Redesigning a Minibinder Against Bacterial Acylphosphatase

Our target was a bacterial acylphosphatase, a small enzyme that hydrolyses acyl phosphates. The site on it consisted largely of loops, together with the start of a helix and the end of the chain.

Here is the target's sequence: MVENIKTYKVLLSGRVQGVGFRYFAESVAGKYSVKGYVKNTPVGKVEILCQGEEEEVVAFMDEVRKGPAFSVITGMVNQEVLDNKIYNSFEIKY

And here is the starting design, a helical minibinder of 83 residues: SEEERREAERAITGMKLALRDDFDPRDVERMSKEELIERLRFLLEILSEFLRKYASFLSPEEFRNYTRIKEKVAEMLERVINQ

Predicted structure:
Amino acid sequence: MVENIKTYKVLLSGRVQGVGFRYFAESVAGKYSVKGYVKNTPVGKVEILCQGEEEEVVAFMDEVRKGPAFSVITGMVNQEVLDNKIYNSFEIKY
Amino acid sequence: SEEERREAERAITGMKLALRDDFDPRDVERMSKEELIERLRFLLEILSEFLRKYASFLSPEEFRNYTRIKEKVAEMLERVINQ
Repeated sequence: MVENIKTYKVLLSGRVQGVGFRYFAESVAGKYSVKGYVKNTPVGKVEILCQGEEEEVVAFMDEVRKGPAFSVITGMVNQEVLDNKIYNSFEIKY
Repeated sequence: SEEERREAERAITGMKLALRDDFDPRDVERMSKEELIERLRFLLEILSEFLRKYASFLSPEEFRNYTRIKEKVAEMLERVINQ
């Protein structure tokens, strides 16, 4: 693969569940052609896996940091994932 | 002002997303009673704030619709508490 595909796992803390964060992330992913998933964790956080061209993934993460209107983000931790799995869609996981 | 209008549009979009999130049956089925009570209380809180702060940016029909939604959420919360 010649393209510079990057994969990041993002963990968001704060008032991030019950505020439409997963639907917000899905919308942003569509805007930047980012693939992966978003889910609520059992401990009240939101987990995102985002994959795409580096410039698009960076733009995705920058916009996600804003959050939907009633969210309060107190922490955002991201780490590059080095496995070779390729995602073909962006999915909300339950 | 233009800034106020922009903030109101963001708040309207955010309220629609929160309502969709809080009533997704795939999540609701997995919530404990305590989790559902806390979620419904928070939703009432943000609906009340939303209506108070942004009423002037809603049509009369939109205002009535969100007021009706708030009333339904309050009724649902009461039912869950009494179960």

On the target, the loop from Arg15 to Gly20 led into a helix bearing Arg22, Tyr23 and Phe24. Another loop ran from Gly67 to Phe70, and Asn40 and the terminal Tyr94 also lay at the site. Bear in mind that every structure and binding effect here was inferred by computation rather than observed. A script chose the mutations, making each on the best design so far, which I'll call the working design.

We began with A18R. The binder's Ala18, in its first helix, rested against the target's Val19. In this mutant, predicted recognition of the target was far poorer. No reliable bound arrangement emerged, so I can't describe new contacts, but a long, charged arginine probably could not fit where a methyl group had met the loop. The alanine stayed.

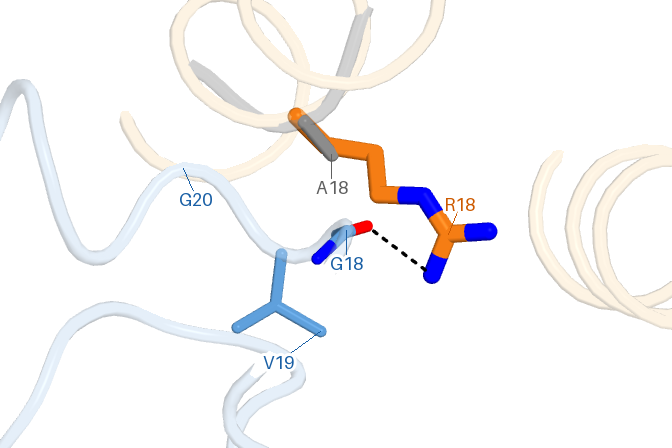
A18R beside the target's Gly18, Val19 and Gly20, with the old side chain in gray, the new one in orange and target residues in blue. In every panel, a dashed line is a polar contact in that particular model; the text follows the consensus of the predictions, so the two can differ.

Next came D24S, in the loop after the binder's first helix. Asp24 hydrogen-bonded to the target's Tyr23 and Tyr94 and also leaned on Tyr94. Predicted affinity stayed about the same, and the mutation was not kept. Serine only grazed Tyr94, and the binder's Asp22 lost touch with the target's Gly18. Meanwhile, the binder's Leu17 reached Tyr23 and its Arg39 hydrogen-bonded to the target's Gln17. Perhaps gains offset losses, or perhaps the aspartate's bonds were worth little.

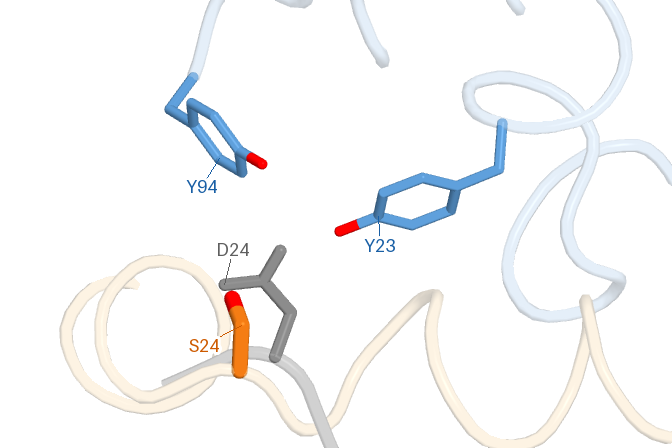
D24S with the target's Tyr23 and Tyr94.

In the binder's third helix, I46E replaced an isoleucine that lay against the target's Phe70. The binder bearing I46E was predicted to underperform the working design by a wide margin, and it was dropped. Glutamate still touched Phe70, so the likely trouble was chemical. A carboxylate pressed against an aromatic ring gives up water and gets little in return.

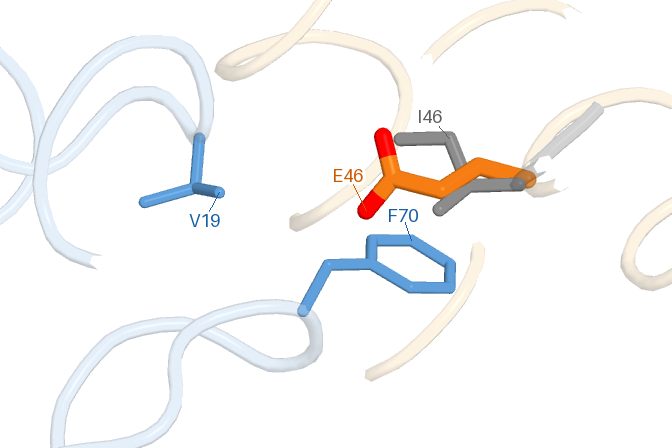
I46E with the target's Val19 and Phe70.

A change was then made in the binder's fourth helix: V80L. Val80 had no lasting contact with the target. The computed outcome for binding was an improvement, and this mutant became the working design. Leucine had no lasting contact either, so the interface doesn't explain the gain. Leucine generally suits a helix better than valine and may have steadied the fold, but that is a guess.

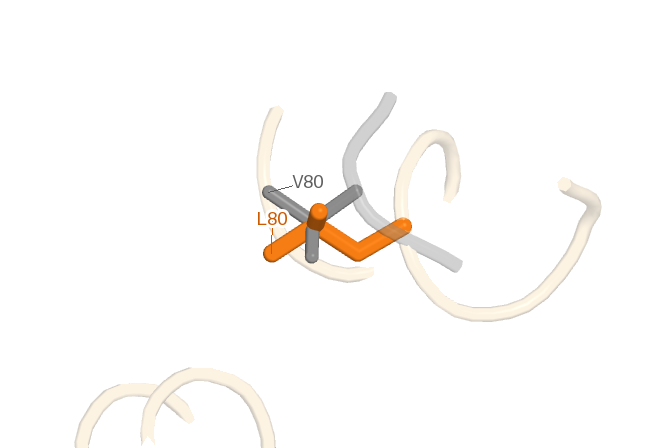
V80L, with no target residue close enough to be drawn.

Back in the first helix, D22N swapped an acid for its amide where the binder's Asp22 touched the target's Gly18. For this mutant, the prediction was that binding improved, so it was carried forward with V80L. Asparagine kept the contact and added a hydrogen bond to the backbone of Gly18, while the binder's Arg39 settled against the target's Gln17 and hydrogen-bonded to it. Unlike aspartate, asparagine has a side chain that can donate hydrogen bonds, which plausibly suited this exposed backbone.

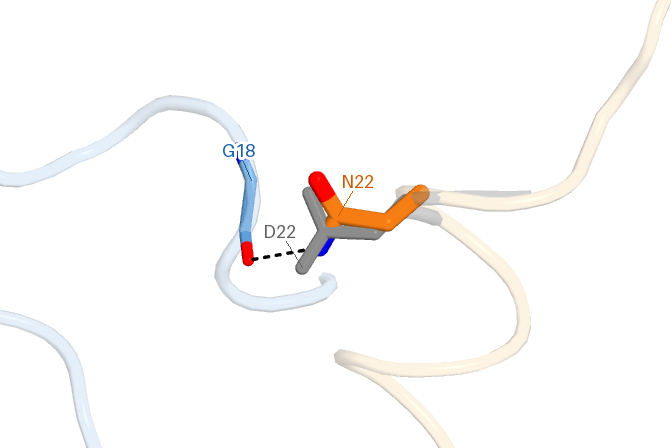
D22N with the target's Gly18.

Next door was D21L. The binder's Asp21 hydrogen-bonded to the backbone of the target's Gly18, Val19 and Gly20, nestled against Gly18, Gly20 and Tyr23, and formed a salt bridge with Arg22. With D21L, the binder was expected to bind far less tightly, and the mutant was discarded. It could not be placed on the target with any certainty. Leucine resembles aspartate in shape but offers neither charge nor side-chain hydrogen bonds, so those were presumably what mattered.

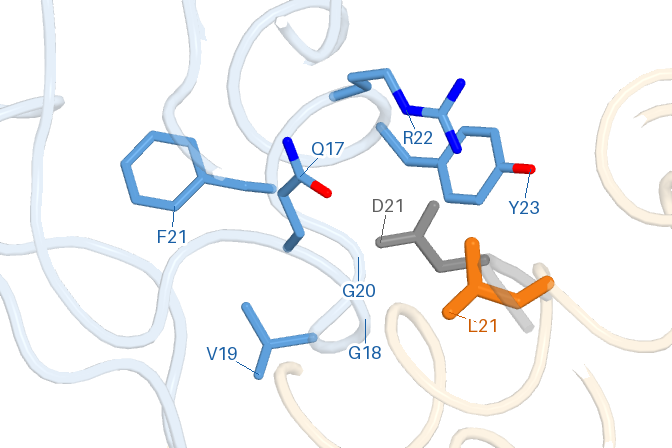
D21L with the target's residues from Gln17 through Tyr23.

D21E altered the same aspartate, with its hold on the target's loop backbone, Arg22 and Tyr23. In this mutant, modelled recognition of the target was better, and D21E joined V80L and D22N in the working design. Glutamate preserved the aspartate's contacts and added a hydrogen bond to the target's Asn40. The binder's Asn22 sat less snugly on Gly18 but kept its bond there. The extra methylene apparently let the carboxylate reach a new partner without leaving the old ones.

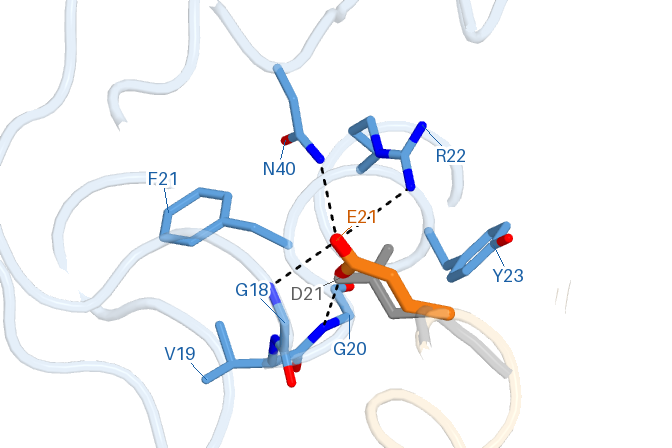
D21E with the target's Gly18 through Tyr23, and Asn40.

With D24I we returned to the binder's loop, where Asp24 now just hydrogen-bonded to the target's Tyr23. Predicted affinity went down, so aspartate remained. Isoleucine lay against Tyr23 and Tyr94, and the binder's Arg26 lost its hydrogen bond to Tyr94. The binder's Glu21 also shifted, giving up its bond to Asn40 and its close fit on Gly18, while bonding to the backbone of the target's Phe21 and Arg22 and pressing on Arg22. Since serine had been tolerated earlier, I suspect the added nonpolar bulk more than the missing charge.

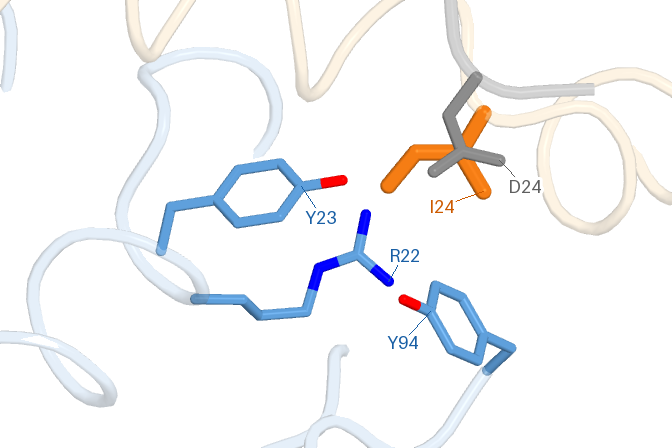
D24I with the target's Arg22, Tyr23 and Tyr94.

D24W put tryptophan in place of that same aspartate and its bond to the target's Tyr23. The binder bearing D24W fell far short of the working design in predicted binding and was set aside. Tryptophan rested on the target's Tyr94, contact with Tyr23 was gone, and the binder's Arg26 again lost its hydrogen bond. Taken together, serine, isoleucine and tryptophan suggested a cramped, polar spot where the penalty grew with size.

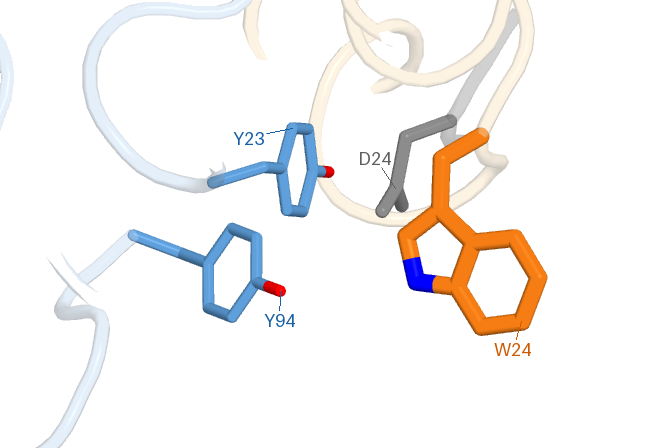
D24W with the target's Tyr23 and Tyr94.

Another change was made in the binder's third helix: F42M. Phe42 sat against the target's Arg15 and Val19. The computed outcome was essentially no change in binding, and phenylalanine stayed. Methionine touched both residues and Gly18 too. The binder's Ala11 and Ile46 picked up the target's Phe70 and Arg15, respectively, while its Arg39 lost the bond to Gln17. An aromatic ring seemed unnecessary here.

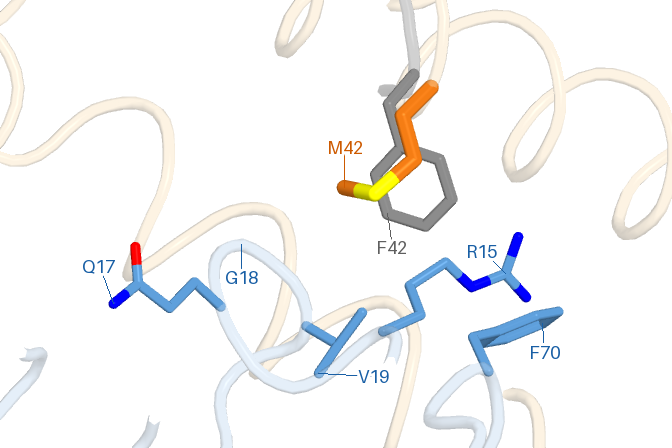
F42M with the target's Arg15, Gln17, Gly18, Val19 and Phe70.

R10Y took us to the binder's first helix, where Arg10 hydrogen-bonded to the backbone of the target's Gly67 and touched Ala69. For this mutant, binding probably persisted unchanged, going by the prediction, and arginine was retained. Tyrosine reproduced those contacts and also met the target's Pro68. Positive charge therefore looked dispensable, at least when another long side chain could reach the same backbone.

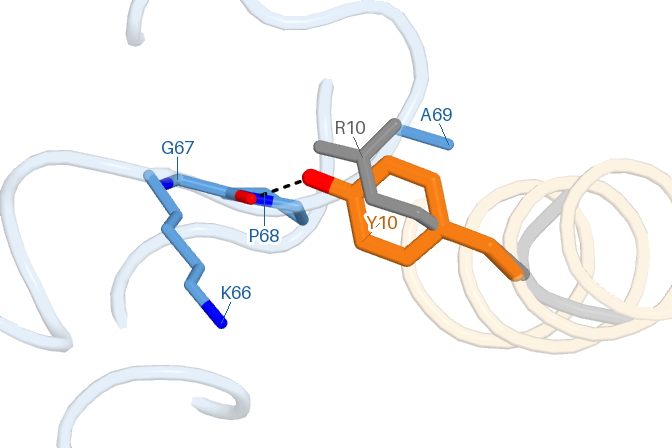
R10Y with the target's Lys66, Gly67, Pro68 and Ala69.

A74V enlarged an alanine in the binder's fourth helix that made no consistent contact with the target. With A74V, the binder was expected to bind about as tightly, so the working design stood. Valine didn't engage the target either, and the fold presumably absorbed the extra bulk.

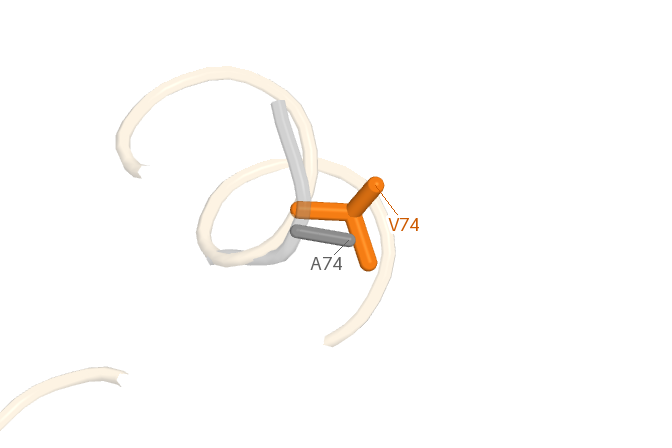
A74V, with no target residue near enough to appear.

In the binder's second helix, R26Y replaced an arginine that lay along the target's Tyr94 and hydrogen-bonded to it. Predicted recognition of the target was intact but no better, and the mutation was left behind. The new tyrosine touched Tyr94 without the hydrogen bond. The binder's Asp24, however, gained both contact and a bond with Tyr94, which may have compensated.

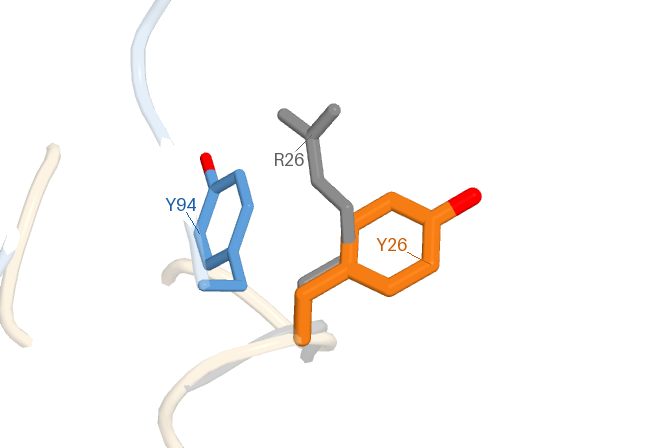
R26Y with the target's Tyr94.

R5E reversed a charge early in the binder's first helix, where Arg5 had no regular partner on the target. Predicted affinity held about level, and the mutation was not adopted. Glutamate found no partner either, which suggested that charge at this position mattered little to the interface.

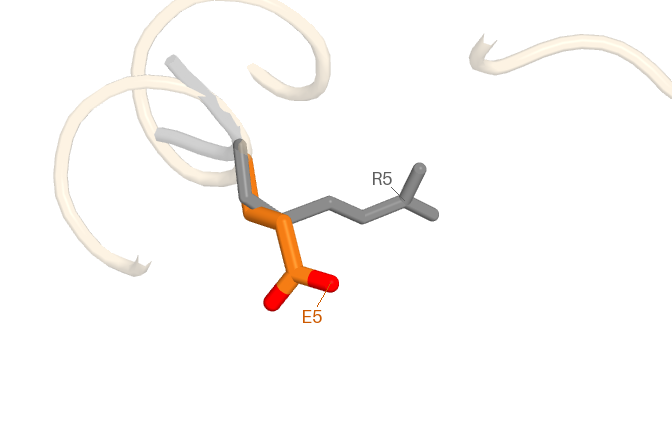
R5E, with no target residue within drawing distance.

R26K revisited the binder's Arg26, which touched and hydrogen-bonded to the target's Tyr94. The binder bearing R26K was predicted to perform like the working design and did not replace it. Lysine kept the contact but lost the bond, and once more the binder's Asp24 touched and bonded to Tyr94. Because lysine and tyrosine behaved alike, neither the charge nor the arginine's own bond seemed essential.

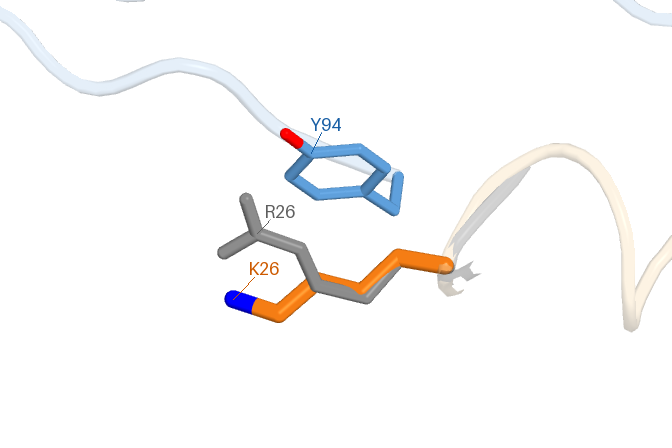
R26K with the target's Tyr94.

Then a change was made in the binder's first helix: L17F. Leu17 was tucked against the target's Gly20 and Phe24. The modelled outcome for binding was no real change, so leucine stayed. Phenylalanine held those contacts and extended to the target's Tyr23. There was apparently room for a larger hydrophobic group, but no reward for filling it.

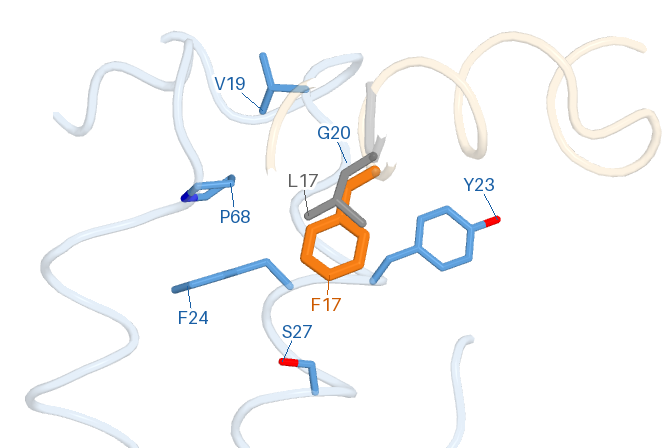
L17F with the target's Val19, Gly20, Tyr23, Phe24, Ser27 and Pro68.

F42E put an acid where the binder's Phe42 met the target's Arg15 and Val19. For this mutant, binding was predicted to persist much as before, and the mutation was not taken up. Glutamate made no stable contact, even with Arg15. The binder's Ile46 reached Arg15 instead, while its Met15 and Asp27 drew back from the target's Phe70 and Tyr94, respectively. Perhaps this glutamate could escape into water, whereas the one at position 46 had remained against a ring.

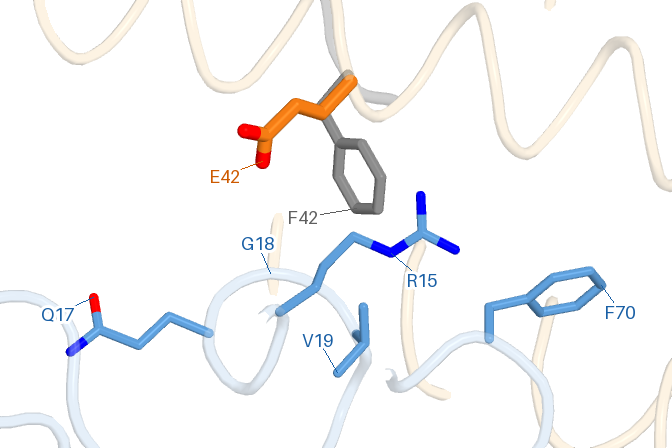
F42E with the target's Arg15, Gln17, Gly18, Val19 and Phe70.

Further along the binder's third helix, F50M replaced a phenylalanine that leaned on the target's Phe70. With F50M, the binder was expected to bind roughly as tightly, and the working design was unchanged. Methionine did not maintain the contact, so that meeting of rings probably contributed little.

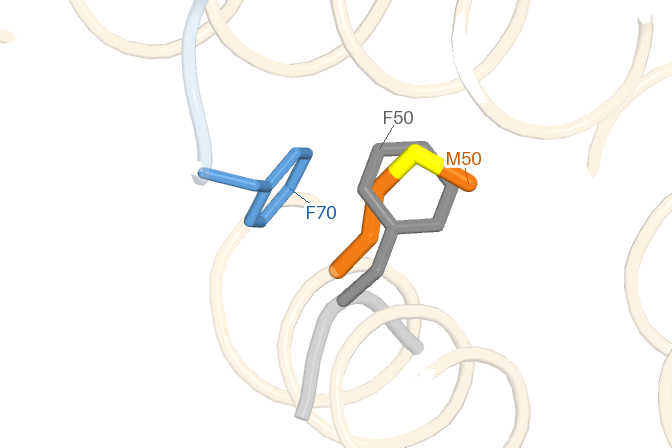
F50M with the target's Phe70.

The best design overall therefore carried D21E, D22N and V80L. Its predicted binding was far better than that of the starting design, and its interface was modelled with confidence.

Here is its sequence: SEEERREAERAITGMKLALRENFDPRDVERMSKEELIERLRFLLEILSEFLRKYASFLSPEEFRNYTRIKEKVAEMLERLINQ

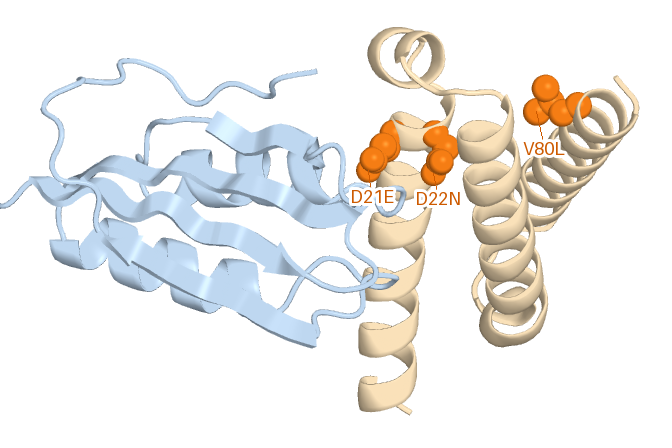
The whole final complex, with the target in pale blue, the binder in pale orange and the side chains changed by D21E, D22N and V80L as orange spheres.

So what did this target want from a binder? Above all, the predictions favored a carboxylate at binder position 21, facing the target's Gly18 to Gly20 backbone and Arg22, and preferably glutamate, which also reached Asn40. Beside it they favored asparagine over aspartate at 22, bonding to the same loop. They preferred small alanine at 18 against the target's Val19 and hydrophobic isoleucine at 46 against Phe70, though each was compared with only one alternative. Position 24 did best small and polar, and leucine at 80 helped without steadily touching the target.

Binder positions 10, 17, 26, 42 and 50 contacted the target yet tolerated the substitutions tried, so a contact alone was a poor guide to importance. What the predictions warned against was a long, charged side chain at 18, a nonpolar replacement for the acid at 21, hydrophobic bulk at 24, and an acid at 46.